# Substitutions in a nanobody against a putative bacterial pterin-4-alpha-carbinolamine dehydratase

Target sequence: MLLTEDKIKSALLQLNNWKLLDNRIEKKFVFTDFLESIQFINAVATIAETMQHHPEWSNVYNKVTVTLTTHDAGGITQKDITLAEKMDEIENSI

Starting nanobody binder, numbered sequentially along the chain: QVQLQESGGGLVQPGGSLRLSCAASGLTAFILLMGWFRQAPGKEREFVAMINLVEDSTDYADSVKGRFTISRDNGKNTVYLQMDSLKPEDTAVYYCAASETIDSTSFRSQSDLSWGQGTQVTVSS

Predicted structure:
């Protein structure tokens, strides 16, 4: 179920440095080195696969750019917010 | 490992209300389901309520529907069980549980769950 703009903005206040872009939320993660960025990717991949909800992302050296949206819904759902929360938790543990 | 800490239990009169809290700590990023079970003296531990953190969907045992409400804080790994219209048969130790899967059937059957230590709820005159 698509989230309203107000619910999305409220959720973003609880997230760390995610921004709303059209029907997506985006964050660029910056790590110390390449291996930390891969560690982040691997931990998130486990969660994403269990959720059956996968991010659009790219990795250049120590940077991982993540875009979240729910294609079947045509916008942002709770799945996107939850995965963003888990990504922030993983970032804080590295 | 995940640690679960319940709070909010106590003694209440029939018809009263209590709110239980469960805070998760440790490896919380992998938690996708959280919920509550209870065990009355001489009985098996039974499912009470569950929240799916992925979709914010909830599920309840028939015996508590309409009286109990499970909820959670956004951005936090804390869940609540609001218990209204309490009855003597609700007397039990209430346990918080967490799962790294989204399989509600496995959760209800208590497969591979992390558990809290429990909090006593007593409903008595």
């Amino acid at each position: 179920m698509l989230l309203t703009e107000d619910k999305i903005k409220s959720a973003l206040l609880q997230l760390n440095n995610w921004k709303l872009l059209d029907n997506r939320i985006e964050k660029k993660f910056v790590f110390t080195d390449f291996l930390e960025s891969i560690q982040f990717i691997n931990a998130v991949a486990t969660i994403a696969e269990t959720m059956q909800h996968h991010p659009e992302w790219s990795n250049v050296y120590n940077k991982v750019t993540v875009t979240l949206t729910t294609h079947d819904a045509g916008g942002i759902t709770q799945k996107d917010i939850t995965l963003a929360e888990k990504m922030d938790e993983i970032e804080n543990s590295i | 490992q995940v640690q679960l800490q319940e709070s909010g239990g106590g003694l209440v009169q029939p018809g009263g209300s209590l709110r239980l809290s469960c805070a998760a700590s440790g490896l919380t990023a992998f938690i996708l389901l959280m919920g509550w079970f209870r065990q009355a003296p001489g009985k098996e531990r039974e499912f009470v309520a569950m929240i799916n953190l992925v979709e914010d969907s909830t599920d309840y045992a028939d015996s508590v529907k309409g009286r109990f409400t499970i909820s959670r804080d956004n951005g936090k790994n804390t869940v609540y069980l609001q218990m209204d219209s309490l009855k003597p048969e609700d007397t039990a130790v209430y346990y918080c549980a967490a799962s790294e899967t989204i399989d509600s059937t496995s959760f209800r059957s208590q497969s591979d769950l992390s558990w809290g230590q429990g909090t006593q709820v007593t409903v008595s005159s």

All structures and binding effects described here came from computation rather than measurement.

## Step 1: L32M

The predicted effect of L32M on affinity was beneficial. In the binder's CDR1, Leu32 had rested against the target's Thr50 and Met51. Methionine kept both contacts and also reached Ile47 and Lys86, so its longer, flexible chain probably fitted this helical surface more fully. A backbone hydrogen bond to the target's Lys86 passed from binder Thr28 to Ala29. The variant became the parent sequence.

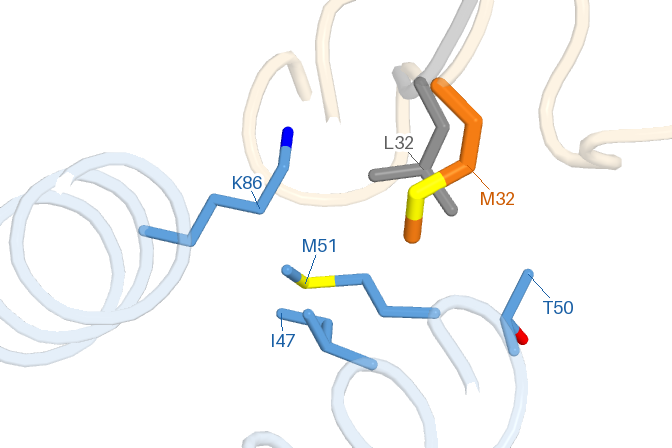
L32M beside target Ile47, Thr50, Met51 and Lys86, with the old side chain gray, the new one orange and target residues blue. These views use one predicted model apiece and draw its polar contacts as dashes; some don't hold up in repeat predictions, and the text doesn't count them.

## Step 2: D56E/E100L/I102L

Predicted binding strength for the D56E/E100L/I102L variant seemed level with the parent sequence, which was retained. In CDR2, Glu56 lay against the target's Gln78 as aspartate had. In CDR3, Leu100 only grazed the target's Thr50, like the glutamate before it, while Leu102 traded a similarly faint contact for packing against target Met51. Binder Val54 gained a backbone hydrogen bond to target Thr82, and binder Gly75 lost one to target Glu85.

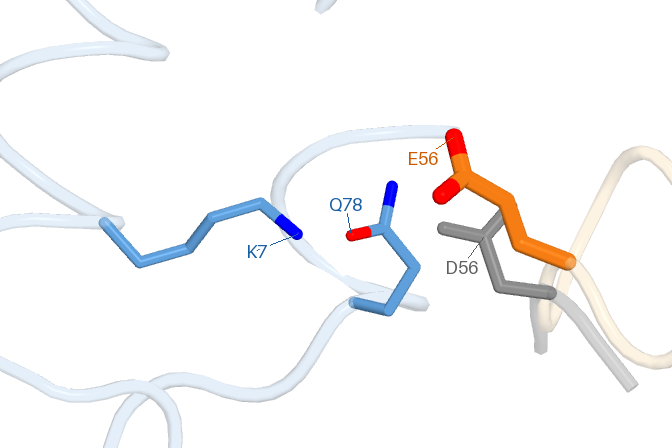
D56E with target Lys7 and Gln78.

## Step 3: D56L/I102P

Once D56L/I102P was introduced, the modelled interaction strengthened. Leu56 kept the contact with the target's Gln78, and Pro102, like isoleucine, only brushed the target's Thr50. Binder Val54 gained packing against target Lys79, and the hydrogen bond exchange of step 2 recurred.

Leucine may have been easier to bury against Gln78 than either acidic residue, or proline may have stiffened CDR3. Neither substitution was tested alone, and both were carried forward.

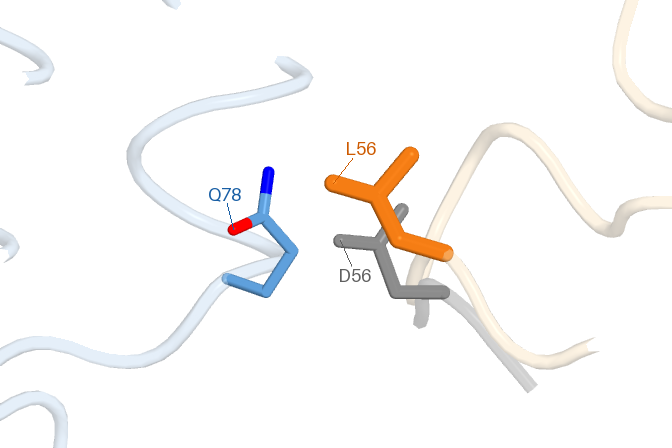
D56L with target Gln78.

## Step 4: I31V

Carrying I31V, the binder was predicted to bind like the parent sequence. This CDR1 position hydrogen-bonded to the target's Lys86 through its backbone, both before and after. Isoleucine's extra carbon apparently added little, and the parent sequence stayed unchanged.

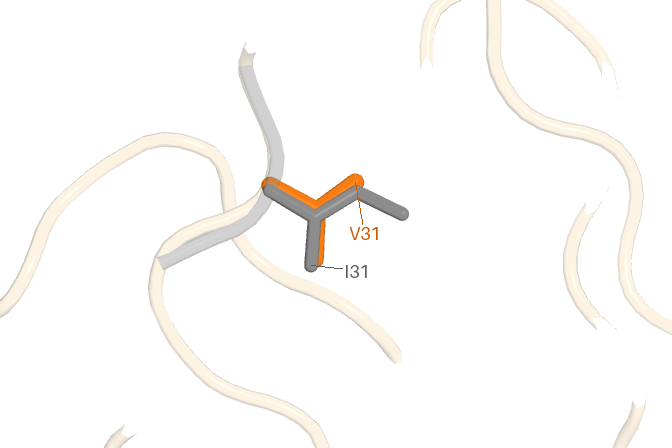
I31V, with no target residue near enough to be drawn.

## Step 5: F30V/T101S

The binder was changed by F30V/T101S, and a large predicted impairment of binding followed. Phe30 in CDR1 had packed against the target's Thr46 and Ile47, whereas valine scarcely reached Ile47. In CDR3, Ser101 lost threonine's marginal contact with target Thr50. Removing the broad aromatic ring from a largely nonpolar patch was the likelier cause, although the pair was not separated. Both were discarded.

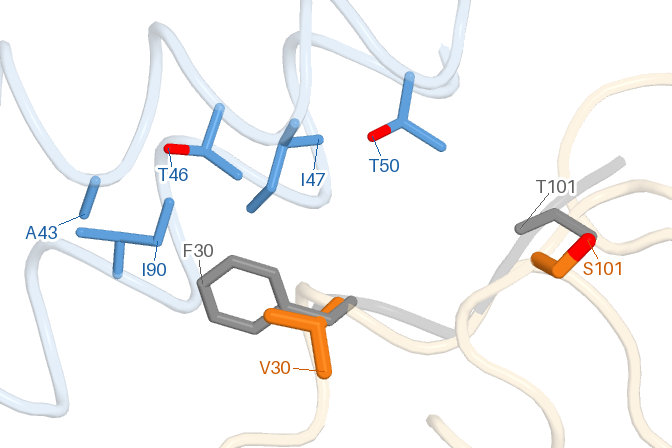
F30V/T101S with target Ala43, Thr46, Ile47, Thr50 and Ile90.

## Step 6: I31V/E100R/S106R

No effect on affinity was expected from I31V/E100R/S106R. Val31 preserved the backbone bond to the target's Lys86, and Arg100 remained at the fringe of target Thr50. CDR3 position 106 made no lasting target contact as serine or arginine. The added positive charges apparently found no partners, and the parent sequence was kept.

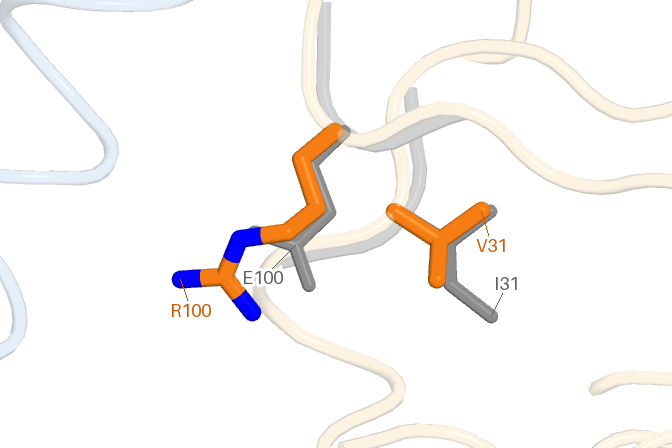
I31V and E100R, with no target residue within drawing range.

## Step 7: I31V/S57D/E100R

Computed binding strength for the I31V/S57D/E100R variant seemed higher than for the parent sequence. Val31 and Arg100 behaved as in step 6, and CDR2 position 57 had no stable target contact before or after. The binder's framework Asn77 lost its hydrogen bond to target Glu89.

These contacts did not explain the gain. Comparison with step 6 pointed toward S57D, but that variant had also carried S106R, so the attribution remained uncertain. All three substitutions entered the parent sequence.

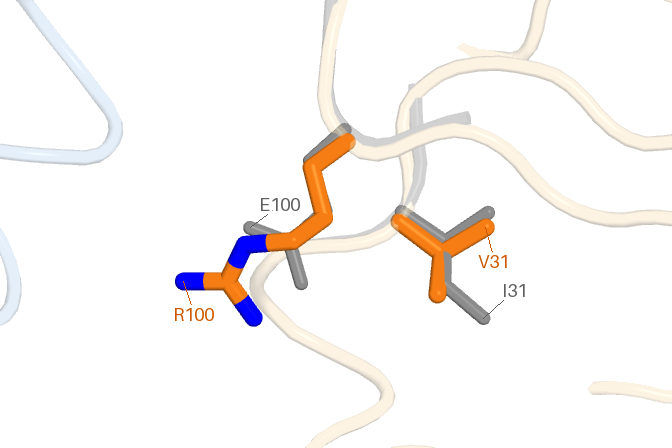
I31V and E100R, shown without target residues because none lies close enough.

## Step 8: V31F

Once V31F was introduced, the predicted interaction weakened sharply. Val31 had supplied a backbone bond to the target's Lys86, but the phenylalanine variant could not be placed reliably on the target. Since isoleucine and valine had been interchangeable, the position probably suited a compact, branched side chain, and the ring may have crowded or reshaped CDR1. Valine was retained.

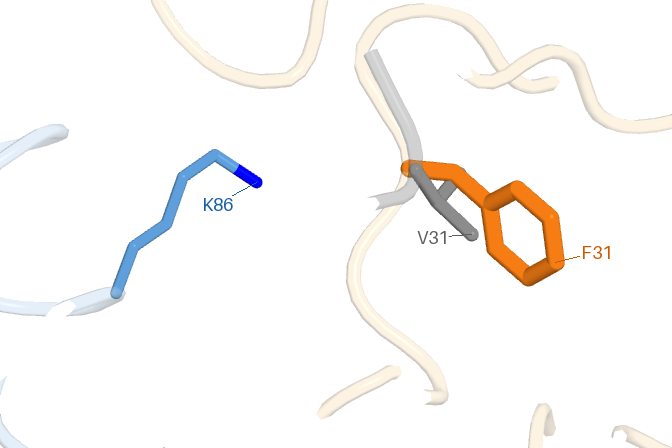
V31F, overlaid on the earlier design's pose, with target Lys86.

## Step 9: D112N

Carrying D112N, the binder was expected to bind about as well as the parent sequence. Neither residue at this CDR3 position engaged the target consistently, which probably explained why removing the charge mattered little. The substitution was not adopted.

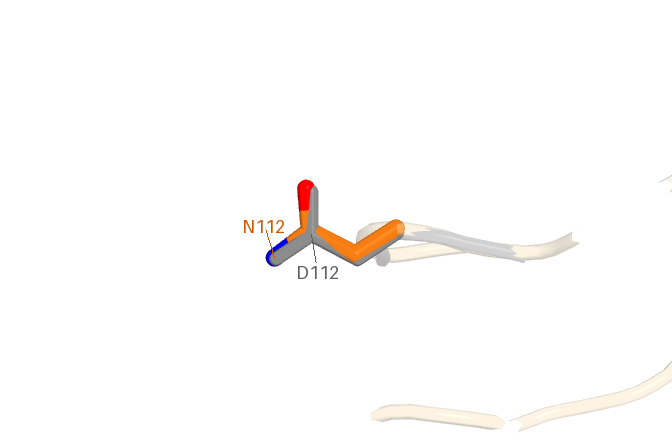
D112N, with no target residue close enough to show.

## Step 10: T28Y/M32Y

The binder was changed by T28Y/M32Y, and predicted binding was severely impaired. In CDR1, Thr28 had hydrogen-bonded to the target's Glu89, while Met32 had fitted among target Ile47, Thr50, Met51 and Lys86. The variant had no dependable binding arrangement and was dropped. A rigid ring may have been too bulky where leucine and methionine had fitted, but either tyrosine could have been responsible.

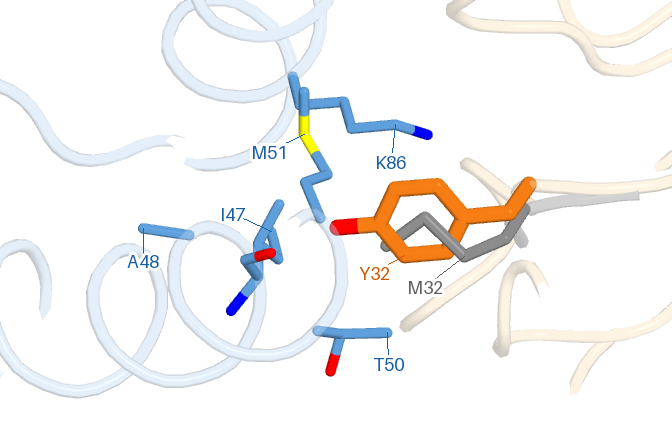
M32Y, superimposed on the earlier design's pose, with target Ile47, Ala48, Thr50, Met51 and Lys86.

## Step 11: S109A

S109A had no expected effect on affinity. This CDR3 position made no persistent contact with the target as either residue, so the serine hydroxyl appeared dispensable. The parent sequence stood.

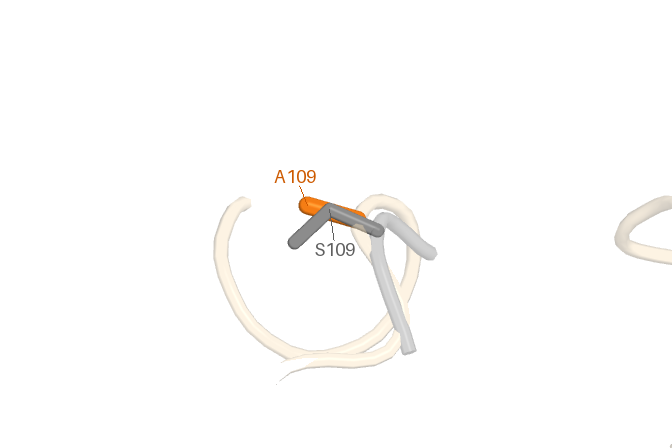
S109A, with no target residue near enough to appear.

## Step 12: T28R/F30N

Predicted binding strength for the T28R/F30N variant seemed far lower than for the parent sequence. The substitutions removed the threonine bonded to the target's Glu89 and the ring covering target Thr46, Ile47 and Ile90, and no reliable complex emerged. Arginine could in principle have paired with glutamate, but the small, polar asparagine was a poor chemical match for the isoleucines. This agreed with step 5 without isolating position 30. Neither substitution was kept.

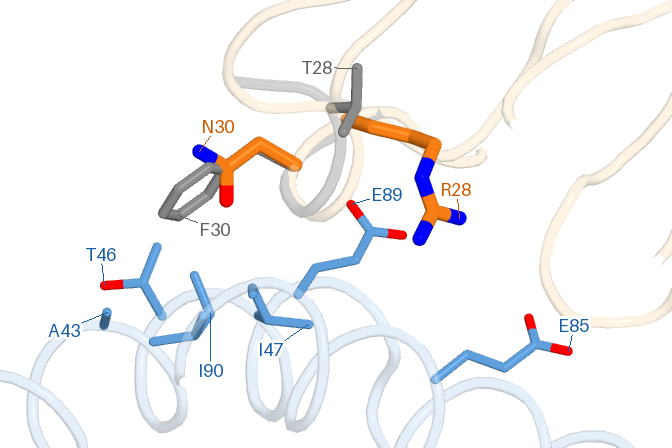
F30N and T28R, laid onto the earlier design's pose, with target Ala43, Thr46, Ile47, Glu85, Glu89 and Ile90.

## Step 13: V31D/T101I

Once V31D/T101I was introduced, the computed interaction became much weaker. Val31 had bonded through its backbone to the target's Lys86, and Thr101 had only skimmed target Thr50. The variant's placement was too uncertain to assign new contacts. A charge at position 31 may have unsettled CDR1, though a cost from Ile101 could not be excluded. The pair was set aside.

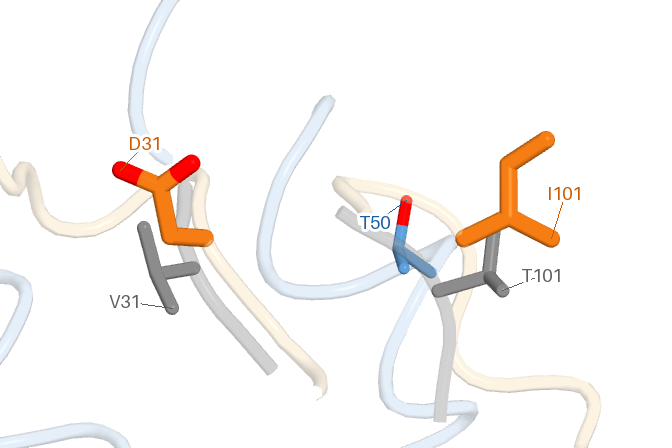
V31D/T101I with target Thr50.

## Step 14: A29D/L56H/T101Q

Carrying A29D/L56H/T101Q, the binder was predicted to bind far worse than the parent sequence. Ala29 in CDR1 had nestled against the target's Glu89 and Ile90, with backbone bonds to Lys86 and Glu89. Binder Leu56 had lain against target Gln78, and binder Thr101 at the edge of target Thr50. No trustworthy pose was obtained. Aspartate beside Glu89 plausibly caused repulsion, but the three effects could not be separated, and none was carried forward.

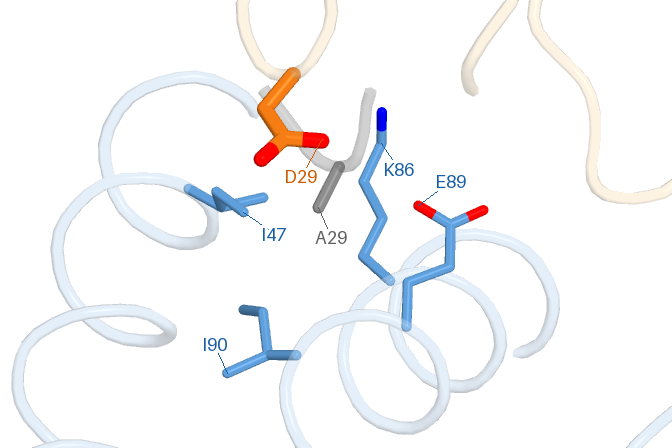
A29D with target Ile47, Lys86, Glu89 and Ile90.

## Step 15: T28D

The binder was changed by T28D alone, and the predicted result was a large loss of binding, with no well-defined complex. Threonine's hydroxyl could donate a hydrogen bond to the target's Glu89, whereas ionized aspartate could not and would probably repel it. Together with the variants containing tyrosine or arginine here, this suggested a preference for a small, neutral donor. Thr28 stayed.

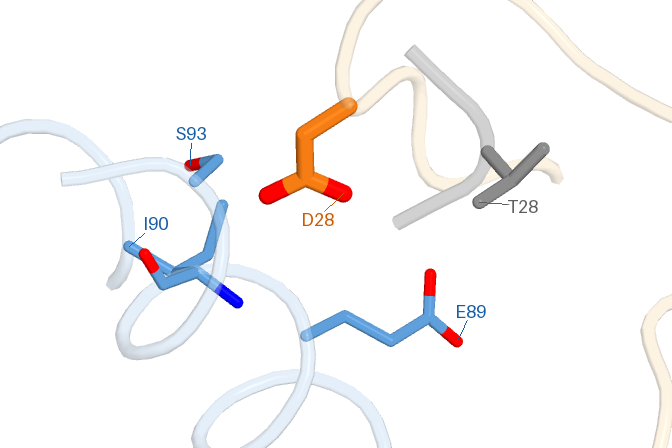
T28D, placed on the earlier design's pose, with target Glu89, Ile90 and Ser93.

## Step 16: A29Y/V31Q/P102L

The predicted effect of A29Y/V31Q/P102L on affinity was strongly detrimental. Tyr29 extended its packing to the target's Ile47 and Lys86 but lost alanine's backbone bond to Glu89. Gln31 kept the backbone bond to target Lys86, and Leu102 only lightly touched target Thr50 and Met51. Binder Thr28 also lost its bond to target Glu89, and binder Val54 its packing against target Lys79.

The larger side chains may have nudged CDR1 out of position, outweighing the added contacts, although no single substitution could be blamed. The variant was not kept.

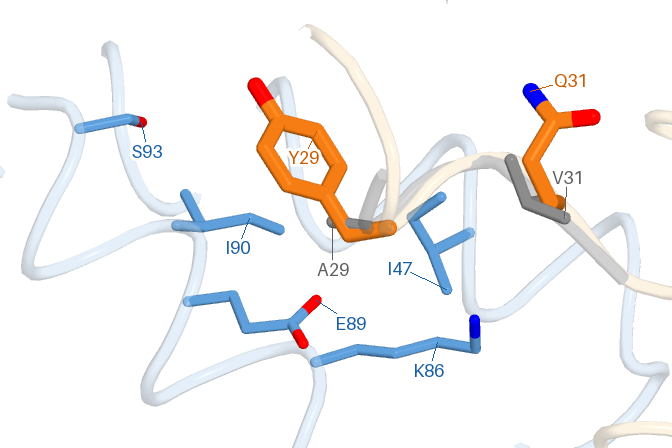
A29Y and V31Q with target Ile47, Lys86, Glu89, Ile90 and Ser93.

## What this target wants from a binder

The best design came from step 7 and carried I31V/L32M/D56L/S57D/E100R/I102P. It was predicted to bind far better than the starting nanobody, with a confidently modelled interface.

Final sequence: QVQLQESGGGLVQPGGSLRLSCAASGLTAFVMLMGWFRQAPGKEREFVAMINLVELDTDYADSVKGRFTISRDNGKNTVYLQMDSLKPEDTAVYYCAASRTPDSTSFRSQSDLSWGQGTQVTVSS

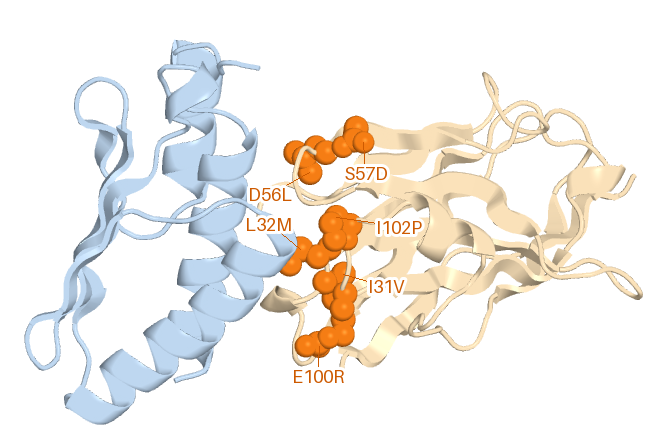
The whole final complex, with the target pale blue, the binder pale orange and side chains that differ from the start as orange spheres.

The predictions favored a closely fitted CDR1 against the target's helices. They supported a small hydrogen bond donor at binder position 28 for target Glu89, and alanine at 29, whose backbone bonded to target Lys86 and Glu89. Binder position 30 appeared to need a large hydrophobic group over target Thr46, Ile47 and Ile90. Valine or isoleucine suited position 31, and flexible methionine at 32 gave the only gain traced to a single substitution.

In CDR2, the backbones of Leu53 and Val54 bonded to target Thr82, while Val54, Glu55 and Leu56 covered target Met51, Lys79 and Gln78. Leu56 and Asp57 were favored only as parts of combinations. In the binder's framework, Arg72 formed a salt bridge with target Glu85, and Asn74 rested against target Gln14, though neither was varied. CDR3 made little contact, and conservative changes at 109 and 112 were neutral.

The predictions argued most directly against aspartate at binder position 28 and phenylalanine at 31. Less conclusively, they disfavored shrinking Phe30, placing bulk at 28, 29 or 32, and introducing charged or polar side chains at 29 or 31.